A tyrosine sits on a helix near the target's C-terminus, with a second tyrosine one turn before it and a pair of lysines one turn after. The site belongs to an AraC-family transcriptional regulator from Clostridiaceae, possibly just one domain of it, and the binder is an 83-residue miniprotein.

Target sequence: MLKTARKMNQAINQERDMTTRQVIQQAKQYIMDNYQNPDLSVEMICRHLHMSPAYFSTMFKKETGQAYIAYLTEIRLNKAVELLNKTDDKTYVIASKVGYQEQNYFSYVFKKKFGVSPTKFRGAR

Starting binder: DEERFTRRFSREDLDKMENFARDFVAANSSRNAIYTRKFQRAASRFASELLSEIEPDDEDEAEDVMDLIFDYLDELVRRLLAQ

Nothing here has been assayed: every structure and every effect on binding is a model's prediction.

That tyrosine is the target's Y108, flanked by Y105, K111 and K112. The binder lays its fourth helix against this patch, while its third reaches the target's loop residues D39, Q101 and E102. Each mutant is built on the incumbent, the best design so far, and compared with it. Edits always refer to the binder.

We begin with D67→S. In the fourth helix, D67 rests against the target's Y108 and forms a salt bridge with K111. Here's the takeaway: predicted binding improves. Serine only grazes either residue, so the contacts don't explain the gain, though burying a charge beside an aromatic ring may have been costly. This mutant becomes the incumbent.

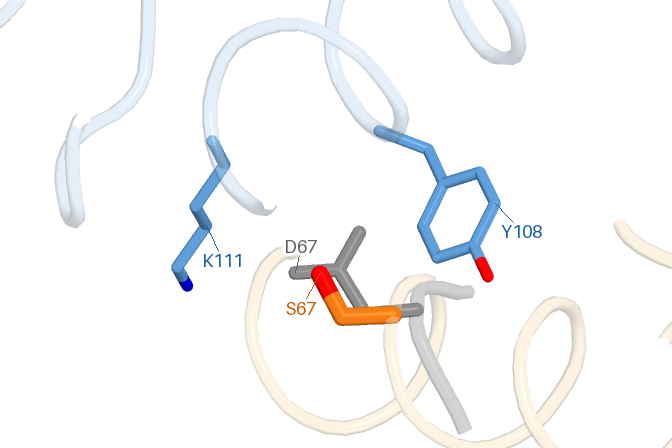
D67→S beside the target's Y108 and K111, with the old side chain gray, the new one orange and target residues blue. Only one of the repeated predictions is pictured each time, with dashes for its possible hydrogen bonds; the discussion ignores those that don't recur across predictions.

Next come F39→K, F70→Y and D71→N. The binder's F39 brushes the target's Y105, F70 nestles against N104, Y105 and Y108, and D71 leans on Y108 and hydrogen-bonds to it. Once these edits are in, predicted affinity is far lower. The model cannot place the binder with confidence, so there are no new contacts to read. Added polarity at two phenylalanine positions is a plausible cause, but no single edit can be blamed.

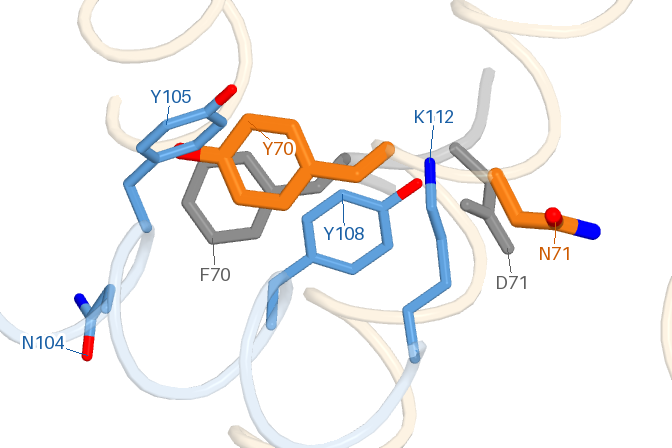
F70→Y and D71→N with the target's N104, Y105, Y108 and K112.

Another mutant combines I34→E, S44→A and D74→Q. I34 lightly touches the target's Y105, and D74 skims Y108 and K112. S44, in the third helix, sits against E102 and hydrogen-bonds to N104. As a result of the edits, computed affinity drops sharply. The binder shifts: E34 reaches the backbone of the target's V42 and E43, A44 lies against E102 and Y105, and Q74 grazes Y108. The binder's R37 also loses its salt bridge to D39. Removing the serine hydroxyl may loosen an anchor, or the new glutamate may pull the binder askew.

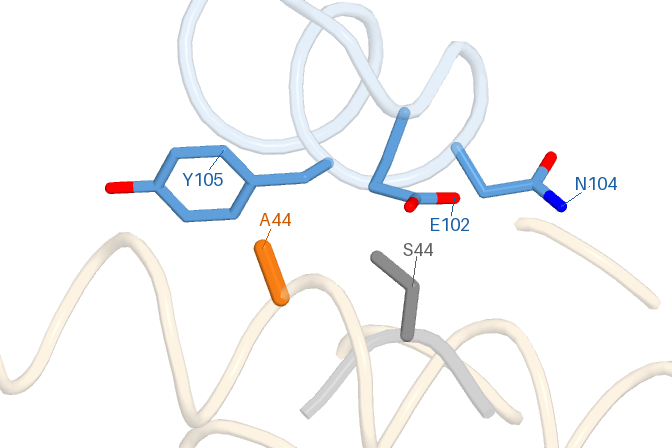
S44→A with the target's E102, N104 and Y105.

Y35→H changes a loop residue that rests on the target's I69. The takeaway is that modelled binding holds steady. Histidine keeps that contact, suggesting either ring will do, and elsewhere the binder's D71 picks up a salt bridge to K112. The incumbent stays.

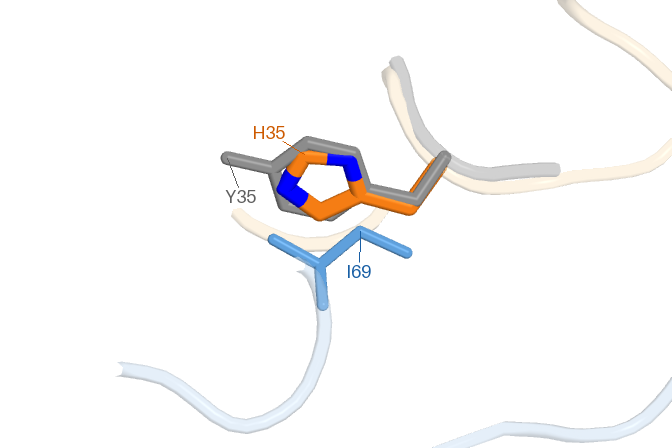
Y35→H beside the target's I69.

S67→T adds a methyl group to the serine that grazes the target's Y108 and K111. With threonine in the sequence, expected affinity is about the same. T67 now packs against Y108 and the binder's E63 meets K111, but the extra contact isn't enough to displace the incumbent.

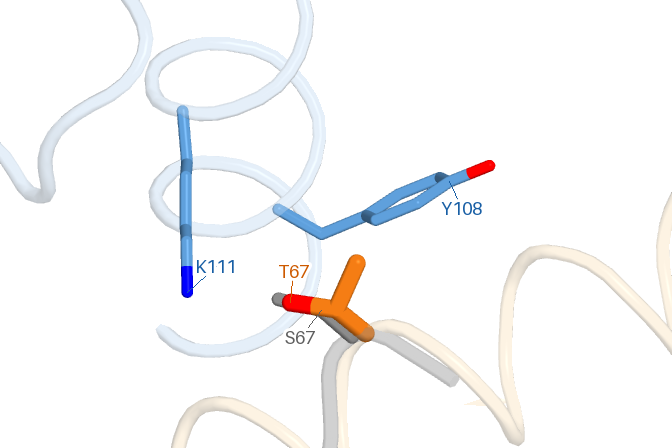
S67→T with the target's Y108 and K111.

Now S67→T is joined by D64→E and D74→L. D64 forms a salt bridge with the target's K111, while S67 and D74 sit at the fringes of Y108. As a result of the trio, predicted affinity increases. T67 and L74 both settle onto Y108, D71 pairs with K112, and E64 barely reaches K111. Leucine should suit an aromatic surface better than aspartate does, and threonine alone made little difference, so D74→L is a likely contributor, though it is never tested alone. All three edits carry forward into the new incumbent.

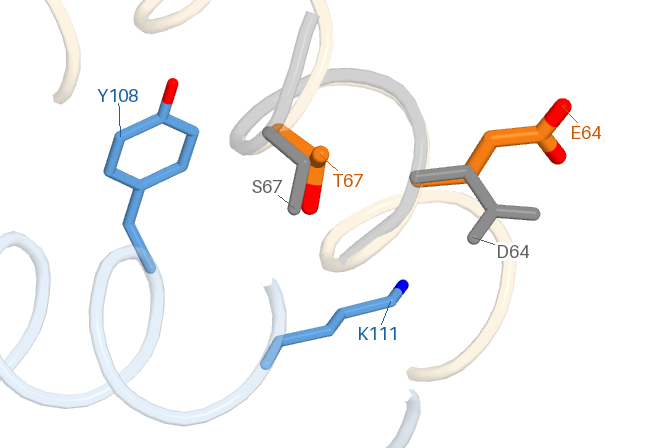
S67→T and D64→E with the target's Y108 and K111.

R41→K swaps a third-helix residue that lies against the target's E102. The takeaway here: computed binding is essentially unchanged. Lysine makes the same contact, probably because it too is long and positively charged. Arginine stays.

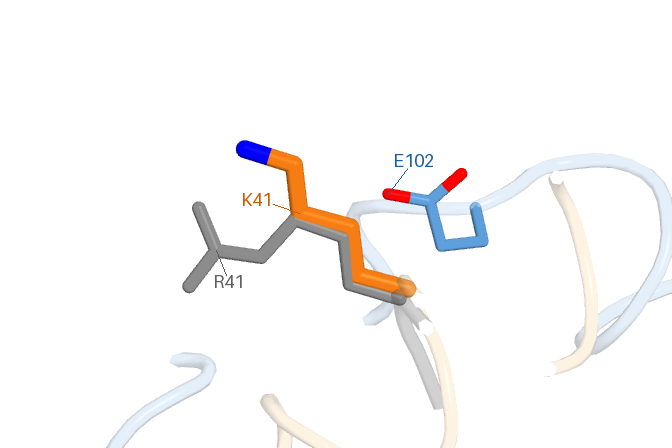
R41→K beside the target's E102.

F70→I replaces the ring that spans the target's N104, Y105 and Y108. Once isoleucine is in, predicted affinity is much lower. It still touches both tyrosines but loses N104, and a new salt bridge from the binder's R41 to E102 doesn't compensate. This edit comes alone, so the loss traces to position 70. A short, branched side chain probably cannot fill the space as a flat phenyl ring does.

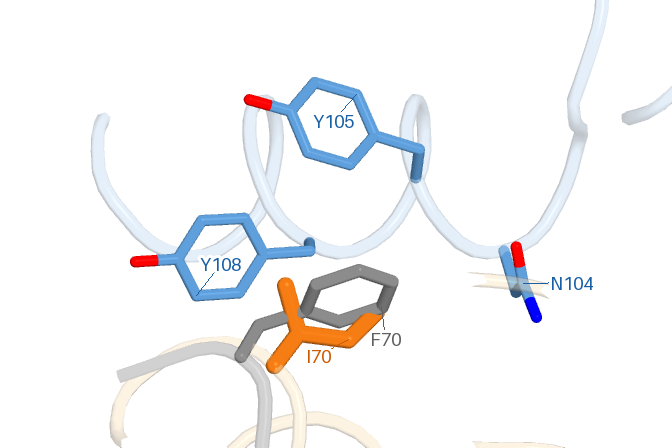
F70→I with the target's N104, Y105 and Y108.

Y35→H returns with L51→V and E55→G. Y35 leans on the target's I69, while L51 in the third helix and E55 in a loop have no lasting target contact. With these edits, modelled affinity holds. H35 stays on I69 and the other two remain off the interface, which likely explains their tolerance. None is kept.

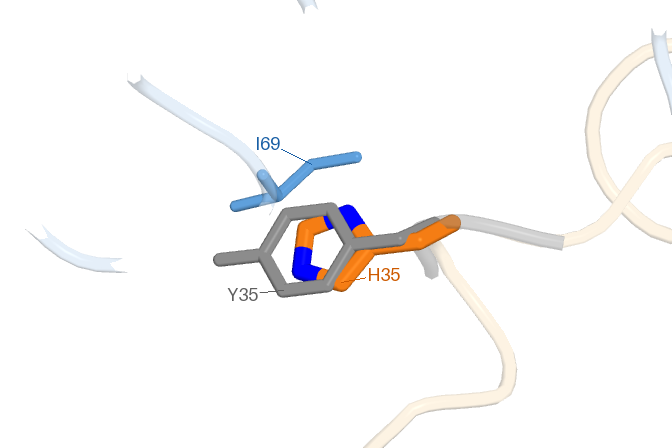
Y35→H and the target's I69.

A related mutant carries Y35→H, R41→K and E55→G. The first two positions touch the target's I69 and E102 respectively, and the third has no regular partner. Here's the takeaway: expected binding stays level. Both contacts survive and G55 adds none, so the edits seem as neutral together as they were in earlier mutants.

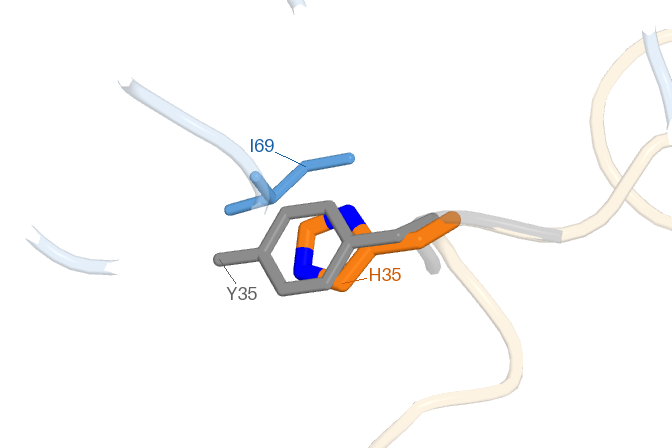
Y35→H next to the target's I69.

Then come S29→P, Y35→H and E75→L. Only Y35 has a steady partner, the target's I69; S29 is in a loop and E75 in the fourth helix. Once they are in place, predicted affinity is about unchanged. H35 keeps I69, and neither P29 nor L75 engages the target. Although it neighbors L74, the new leucine apparently has no target surface to cover.

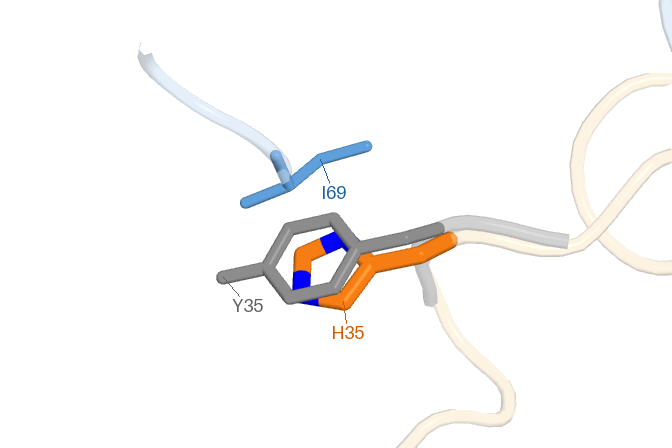
Y35→H with the target's I69.

S48→T, D60→V and L74→V alter three separate contacts. S48 hydrogen-bonds to the target's N104, D60 forms a salt bridge with K120, and L74 lies on Y108. As a result, computed affinity falls steeply. T48 keeps its hydrogen bond and V74 still touches Y108, but V60 only brushes K120. The binder's E63 loses its own bridge to K120, and T67 slips from Y108 to K111. Leaving K120 without its acidic partners may be the cause, though the shorter side chain at 74 and two helix-unfriendly valines could also matter.

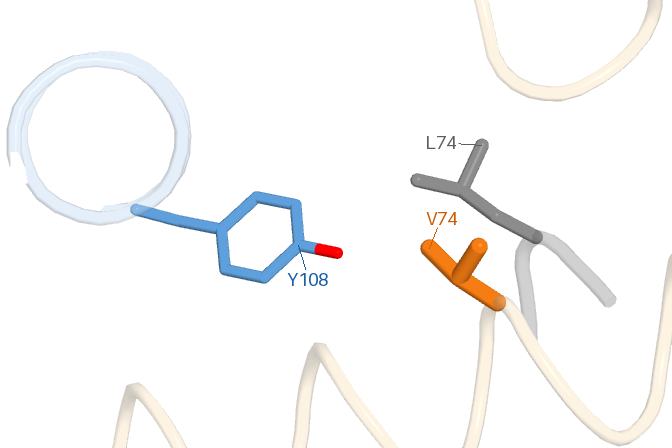
L74→V beside the target's Y108.

Consider Y35→F, Q40→L and F70→T. Y35 contacts the target's I69, Q40 contacts Y105, and F70 bridges N104 and both tyrosines. The takeaway: predicted binding deteriorates badly. No reliable binding pose emerges. Given the isoleucine result, the still smaller threonine at 70 is the natural suspect, but the other edits may share responsibility.

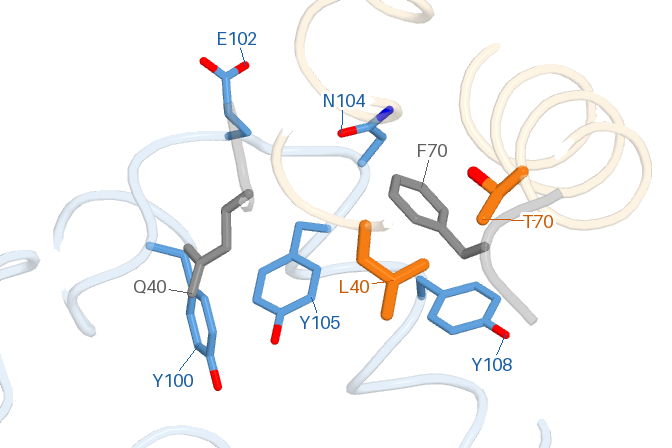
F70→T and Q40→L with the target's Y100, E102, N104, Y105 and Y108.

Y35→H is also tried alone on the present incumbent, whose tyrosine still rests on the target's I69. With histidine there, modelled affinity is much the same. The contact persists, again suggesting that it doesn't depend on the tyrosine hydroxyl.

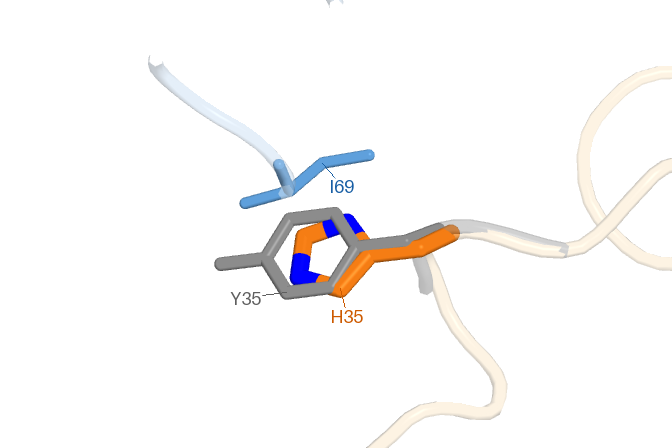
Y35→H alongside the target's I69.

E63→F, E64→Q and F70→W all fall in the fourth helix. E63 hydrogen-bonds to the target's S117 and pairs with K120, E64 grazes K111, and F70 occupies its spot among N104, Y105 and Y108. As a result of these edits, expected affinity decreases greatly. The binder moves, with F63 landing on Y108 and K111, Q64 making no steady contact, and W70 keeping only Y105. The binder's Y35 also leaves I69. Tryptophan may be too bulky, and two acids are gone from beside the lysines, but these effects can't be separated.

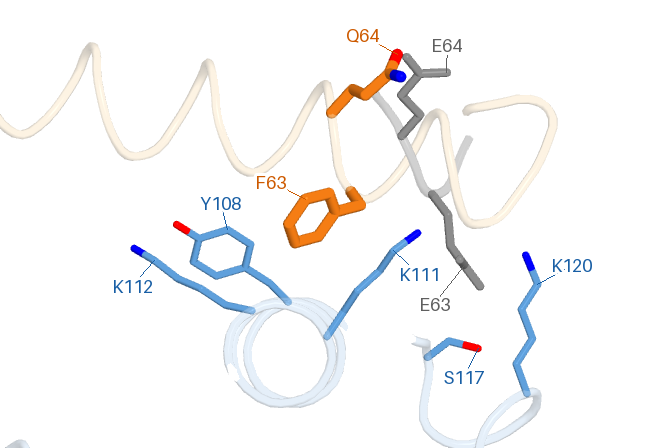
E63→F and E64→Q with the target's Y108, K111, K112, S117 and K120.

D1→S accompanies Y35→H and R41→K. The N-terminal D1 has no steady target contact, while Y35 and R41 touch the target's I69 and E102. Here's the takeaway: predicted binding holds steady. S1 stays clear and the other two keep their partners, as one might expect of a remote edit and two conservative ones.

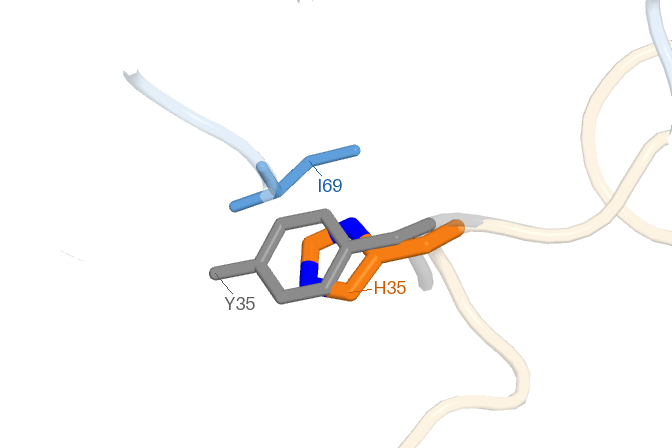
Y35→H near the target's I69.

The best design overall is the incumbent established by the sixth mutant, which differs from the start by D64→E, D67→T and D74→L. It is predicted to bind better than the starting design, and its interface is modelled with confidence.

Final binder: DEERFTRRFSREDLDKMENFARDFVAANSSRNAIYTRKFQRAASRFASELLSEIEPDDEDEAEEVMTLIFDYLLELVRRLLAQ

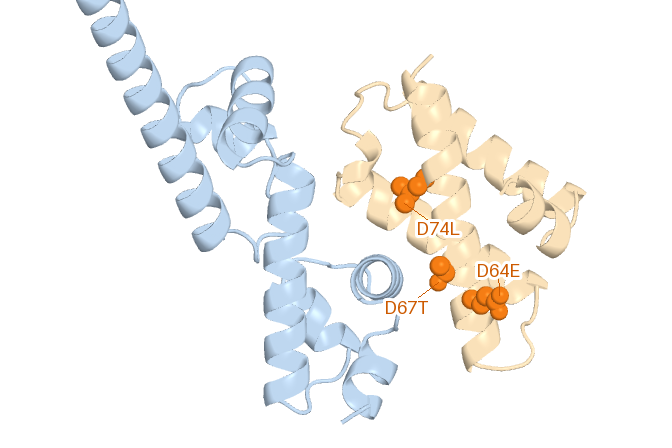
The final complex, with the target pale blue, the binder pale orange and side chains that differ from the start as orange spheres.

So what does this target want? Above all, the predictions favor phenylalanine at binder position 70, against the target's N104, Y105 and Y108. Every mutant that replaces it fares far worse, although only isoleucine is tested alone. Around Y108 they favor a small neutral residue at 67, serine or threonine, and the best design adds leucine at 74 while keeping D71 to bond with Y108 and K112.

The favored design also keeps its polar anchors: acids at 60 and 63 for the target's K120, serines at 44 and 48 for N104, and R37 for D39 and Q101. The evidence for these is less direct, since none is edited alone. Position 35 accepts tyrosine or histidine, position 41 accepts arginine or lysine, and edits away from the interface bring no predicted gain. The changes to avoid are reshaping the ring at 70 and, more tentatively, stripping the acids facing K120 or the hydroxyl at 44.